The surface this binder covers on ribosomal RNA large subunit methyltransferase H, from an unclassified Bacillota bacterium, is formed by two helices and neighbouring loops. It has a hydrophobic middle, with tyrosines and charged side chains around the rim. The binder is a 63-residue minibinder that lays two helices across it.

Target: MRIGIAAIGKVKERYLQQAIDDYSRRISRYCRLDVRTAQEEPFADGDSQARLAQLRAAEGKRLLALVRPGSHVIACDLAGRERTSEELSALIAGLAVSGRSDIAFLIGGPRGYSPEVLARADDRVCFSRMTFPHQLMRVILLEQIYRAFKIDRNEPYHY

Starting binder: QESEEELVKVLREIEKEAAKSLKKIKDPKERARVMKRFAEMIEGMAKNLLEIRKEDEDEEDEQ

Here is the predicted structure of the unmutated complex.
């Protein structure tokens, strides 16, 4: 099984990068994991809707370029279906049993996804209705993936 | 000690963003549900980060 995380924007803080590295090492015991980053488009608060659509489209193309062909694509999206840790675990396990061994999780930029990305996504998942910066979302997503494997393997997690 | 400070920074940033997000939720029932989910996430993250760092420190000491 391969899990890829494709995210917009680089992680700037050492403590966040350390958390990402620690989780990635832990998860790699259960699957092949990679975390990739595409460049964020600069933007301003007064940008027009046409400009914002161009920025989202550019970010979207870069994001999808990080996705392996034939991957099951899961977009992390506040408007998506809210899933518990148990439901995410069941989703990953079900994909593995069905022979879909390549999974891509997407984390969009501050302005969200392009229509192209949303059309490509096979699932749109929300872990919490709270809003988090995209840098923090990497840590949150990795924690959820790690927890999903611990649940699937019936291993101690909360104890 | 540096590992503890890094974990505190992660949790502090998450708490800061959660506070901003919770102010936007006006329905009390929805707010309580979201707060419960957040508390579970924070507890899990703290335990995982502490576990990961302790194992790294043990491995480094053996190198």
């Amino acid at each position: 099984m391969r899990i890829g995380i494709a995210a917009i924007g680089k992680v700037k803080e050492r403590y966040l990068q350390q958390a990402i590295d620690d989780y990635s090492r832990r998860i790699s015991r259960y699957c092949r994991l990679d975390v990739r980053t595409a460049q964020e488009e600069p933007f301003a608060d007064g940008d027009s809707q046409a400009r914002l659509a161009q920025l989202r489209a550019a970010e979207g193309k870069r994001l999808l370029a990080l996705v392996r062909p034939g991957s099951h694509v899961i977009a992390c999206d506040l408007a998506g279906r809210e899933r518990t840790s148990e439901e995410l675990s069941a989703l990953i396990a079900g994909l593995a049993v069905s022979g879909r061994s390549d999974i891509a999780f997407l984390i969009g930029g501050p302005r969200g996804y392009s229509p192209e990305v949303l059309a490509r996504a096979d699932d749109r998942v929300c872990f919490s209705r709270m809003t988090f910066p995209h840098q923090l979302m990497r840590v949150i997503l990795l924690e959820q993936i790690y927890r999903a494997f611990k649940i699937d393997r019936n291993e101690p997690y909360h104890y | 000690q540096e590992s503890e400070e890094e974990l505190v920074k992660v949790l502090r940033e998450i708490e800061k963003e959660a506070a901003k997000s919770l102010k936007k939720i006006k329905d009390p029932k929805e707010r309580a549900r979201v707060m419960k989910r957040f508390a579970e996430m924070i507890e899990g993250m703290a335990k995982n980060l502490l576990e990961i760092r302790k194992e790294d420190e043990d491995e480094e000491d053996e190198q």

Nothing here is measured: both the structures and the outcomes are computed predictions. Every substitution is in the binder, and each variant is built from and compared with the current lead, initially the starting design.

Does E13K+E30D+R33N make the binder stick better? Prediction: no, binding stays roughly where it was. On the first helix, K13 keeps touching target L136 but leaves Y15. On the second, D30 gives up a marginal contact and N33 loses the salt bridge to target E82, which therefore looks dispensable here. The lead is unchanged.

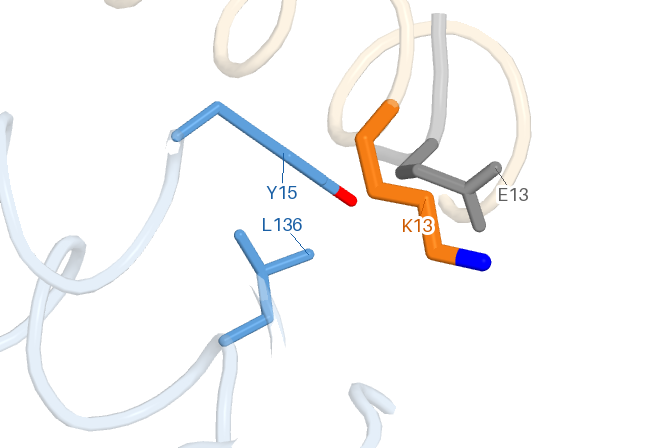
E13K beside target Y15 and L136, with the old side chain gray, the new one orange and target residues blue. Here and below, any dashes link polar atoms that lie close in one sampled model; the discussion ignores those that don't recur across predictions.

Any binding penalty from G44Q? Prediction: none, and no bonus either. The second-helix glycine only grazes the target, and glutamine likewise just brushes target E143 and R147. There seems to be room for a side chain but little for it to grip, and G44 stays.

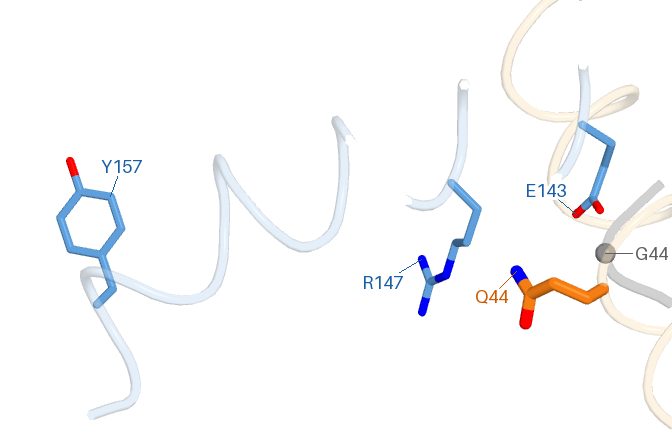
G44Q with target E143, R147 and Y157.

Is E2P+N48T the better binder? Prediction: yes, better. P2, at the start of the first helix, drops a salt bridge to target R14. T48, on the second, trades asparagine's hydrogen bond to target Y23 and contact with Y146 for packing against Y23 and R26. Threonine's methyl group may suit that spot, though either substitution could be responsible. Both enter the current lead.

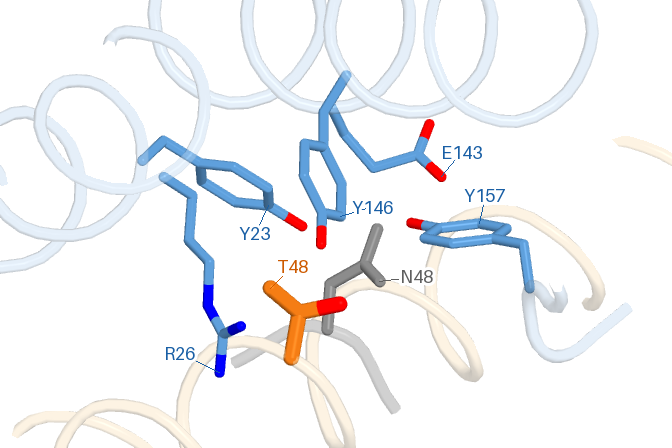
N48T with target Y23, R26 and Y146.

Does V34Q+M45F tighten binding? Prediction: no, it weakens it. Both sit on the second helix. Q34 adds hydrogen bonds to target E82 and the R129 backbone, while F45 keeps target V139 and I140 but swaps E143 for L136. The binder shifts and loses several first-helix contacts with target Y15 and L16, perhaps to accommodate the rigid ring. The pair is dropped.

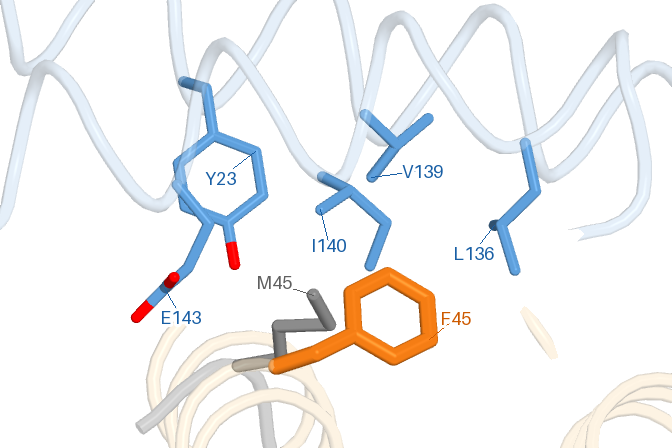
M45F with target L136, V139, I140 and E143.

Does R33M+K47R cost anything? Prediction: no cost, and no gain. M33 cannot keep the salt bridge to target E82, while R47, further along the second helix, lies against target Y157, H158 and Y159. The effects may cancel, or both may be small. Neither is kept.

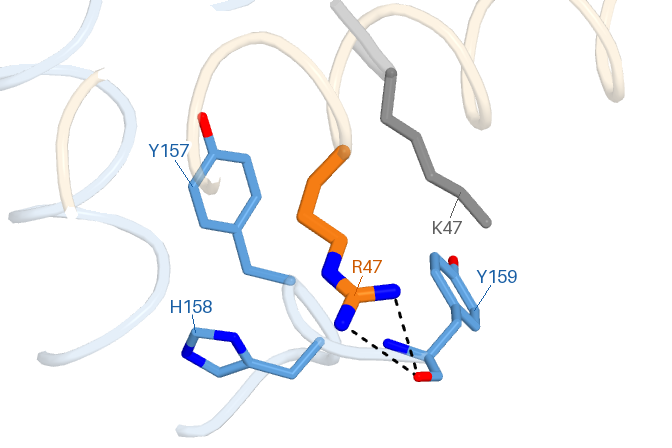
K47R with target Y157, H158 and Y159.

Does I52K come out ahead? Prediction: no, behind. Near the end of the second helix, isoleucine only skims target D22 and R26. Lysine packs against D22 without forming a salt bridge, and its charge may be unwelcome near target R25 and R26. I52 stays.

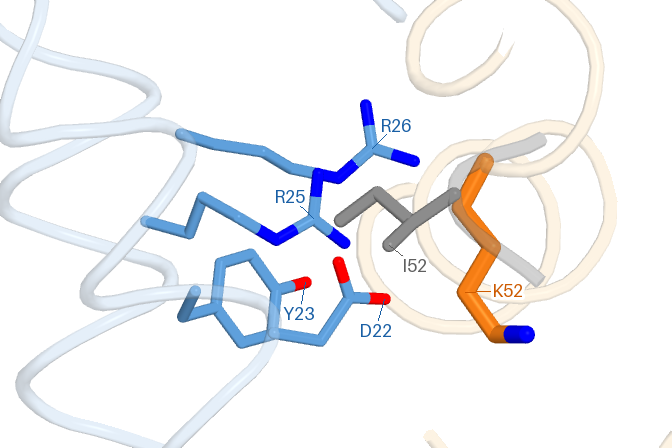
I52K with target D22, R25 and R26.

Does I14F+F38L+M45F improve the grip? Prediction: no, it makes binding far worse. In the lead, I14 meets target F132, L136 and I140, F38 meets M130, and M45 meets V139, I140 and E143. The variant cannot be placed reliably, so its contacts are unknown. Resizing three central hydrophobic residues at once plausibly spoils the fit, and the set is discarded.

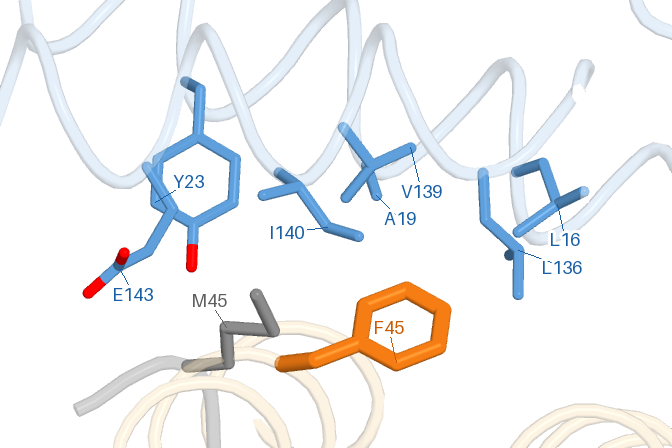
M45F with target L136, V139, I140 and E143.

Is there a penalty for E17D+E30T+L49V? Prediction: yes, a large one, and the variant's position on the target is uncertain. Of the original residues, only first-helix E17 packs steadily on the target, against F132 and P133. Aspartate may be too short for that, and all three replacements favor helices less, but the cause is unresolved. None is kept.

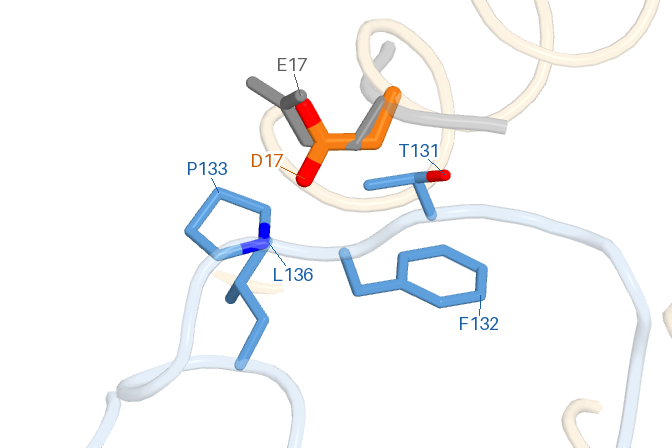
E17D with target F132 and P133, the variant laid onto the earlier design's pose.

Is A18E+V34I the stronger binder? Prediction: no, comparable. First-helix E18 keeps alanine's contact with target M130 and adds T131, while I34 moves from M130 to R129. This edge seems to tolerate larger side chains without rewarding this pair, so the lead stands.

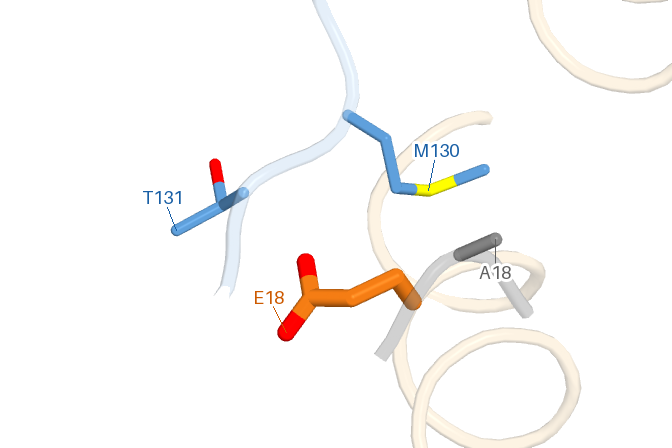
A18E with target M130 and T131, the old binder laid onto the new pose.

Does V10A help the binder hold on? Prediction: no, binding gets worse. From the first helix, valine reaches target Y15, L16 and V139, whereas alanine reaches only Y15. Binder E6 and E13 lose packing too, suggesting that valine's bulk seats this stretch of helix. V10 stays.

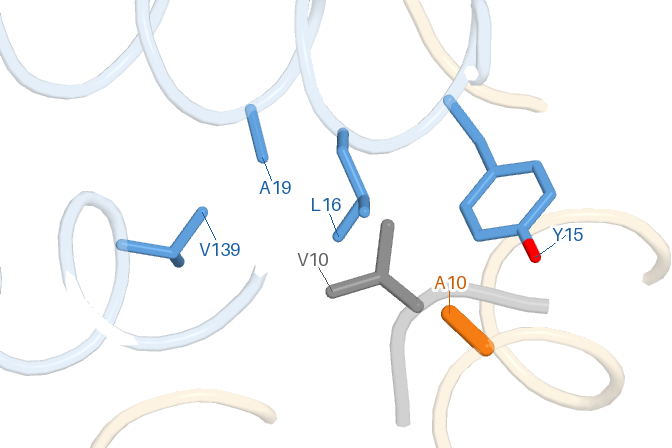
V10A with target Y15, L16 and V139.

Does binding suffer with R37M+E43R+T48I? Prediction: yes, severely, and no dependable pose emerges. In the lead's second helix, R37 hydrogen-bonds to target Q144 and the backbones of R83 and F127, E43 grazes Y159, and T48 packs against Y23 and R26. Methionine cannot replace arginine's hydrogen bonds, making it a suspect, though not an isolated one. All three are dropped.

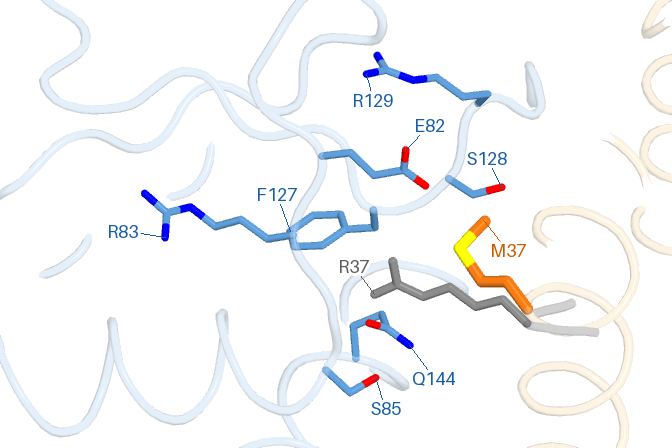
R37M with target R83, F127 and Q144, the variant laid onto the earlier design's pose.

Does A18V+E51R outdo the current lead? Prediction: no, it falls short. V18 touches target M130 just as alanine does. On the second helix, R51 trades a salt bridge with target R26 for one with D22 and reaches Y159, but brings positive charge close to R25 and R26. The binder shifts, possibly because of that repulsion. The lead stands.

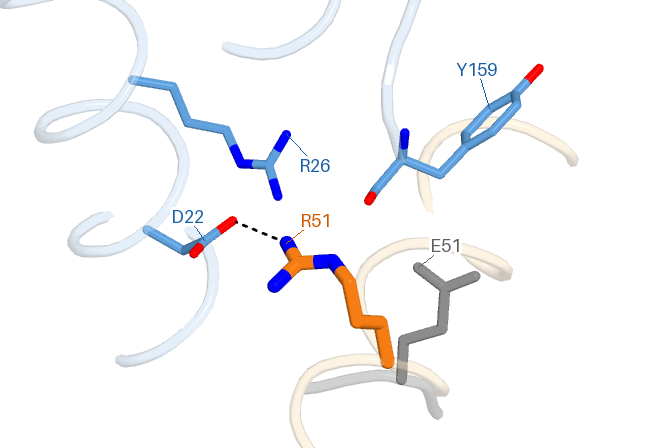
E51R with target D22, R26 and Y159, the old binder laid onto the new pose.

Does M45F alone make the binder stick better? Prediction: no, much worse. The ring leaves target I140 and E143 for L16 and L136, keeping V139. Binder K9 and E13 lose target Y15, and V10 loses L16. In these surroundings, phenylalanine appears to crowd the first helix's footing. The lead keeps M45.

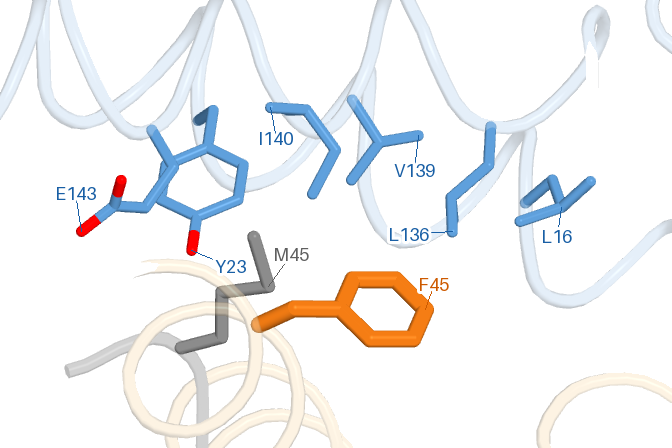
M45F with target L16, L136, V139 and I140.

Any penalty from S21I+R37F? Prediction: yes, a penalty. First-helix I21 still touches target M130 but loses serine's hydrogen bond to the T131 backbone. F37 packs against target F127, S128 and M130 but forfeits arginine's hydrogen bonds. Greasy contact seems a poor substitute where the target offers backbone polar groups, and the pair is dropped.

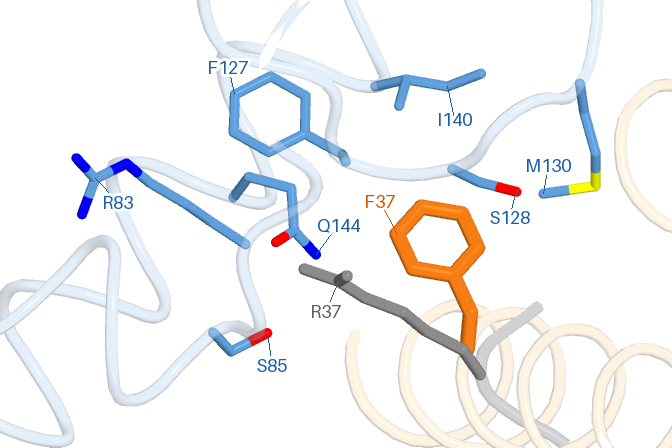
R37F with target R83, F127, S128, M130 and Q144.

Is V34Q alone the better binder? Prediction: yes, better. Valine only packs against target M130. Glutamine keeps that contact and adds hydrogen bonds to target E82, S128 and the R129 backbone, so its amide appears well matched to these loops. It joins the current lead, and its earlier loss alongside M45F probably reflects the phenylalanine.

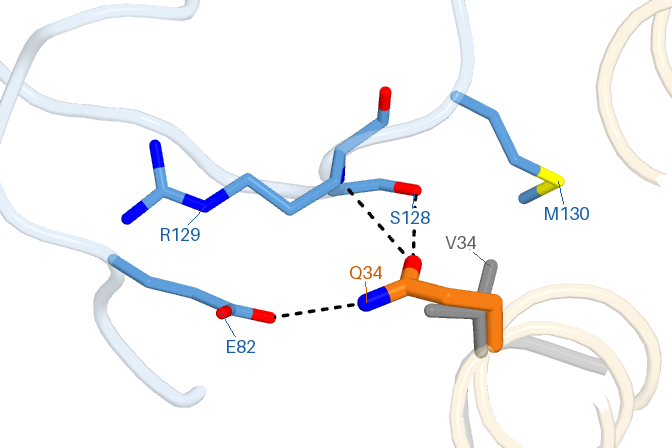
V34Q with target E82, S128, R129 and M130.

Does L7M+E13A+M45F strengthen binding? Prediction: yes, it improves it. First-helix M7 reaches target Y23, where leucine has no steady contact, and A13 keeps target Y15 and L136. F45 now retains methionine's partners, target V139, I140 and E143, and adds Y23. Since Q34 does not rescue F45 in the earlier pairing, the changes at 7 or 13 may let the ring settle differently, though no variant separates them. All three are kept.

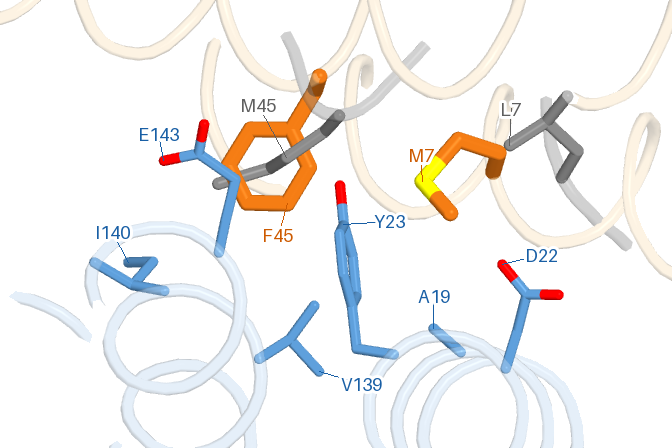
M45F and L7M with target Y23, V139, I140 and E143.

That variant is the best overall. It carries E2P+L7M+E13A+V34Q+M45F+N48T, has a confidently modelled interface, and is predicted to bind far better than the starting design.

Final binder: QPSEEEMVKVLRAIEKEAAKSLKKIKDPKERARQMKRFAEMIEGFAKTLLEIRKEDEDEEDEQ

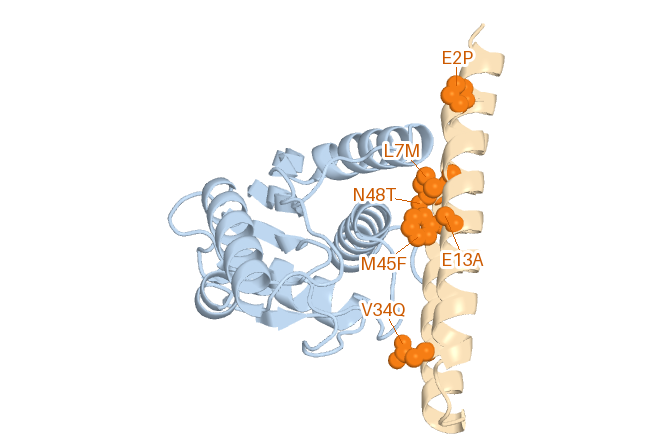
The final complex, with the target pale blue, the binder pale orange and side chains that differ from the start as orange spheres.

For this target, the predictions favor a closely fitted hydrophobic centre. Binder V10, I14, M41 and residue 45 cover the patch around target Y15, F132, L136, V139 and I140, while F38 rests on M130. Position 10 prefers valine to alanine. Phenylalanine at 45 is favored only in the company of M7 and A13, and every other variant containing it fares worse.

At the loops, the predictions favor hydrogen-bonding side chains: glutamine at binder position 34 most clearly, and probably arginine at 37 and serine at 21. Near target R26, the best design uses compact T48 and acidic E51 and E55. The changes to approach warily are new positive charge at 51 or 52, hydrophobic replacements for the loop hydrogen bonds, and extra central bulk without compatible neighbours.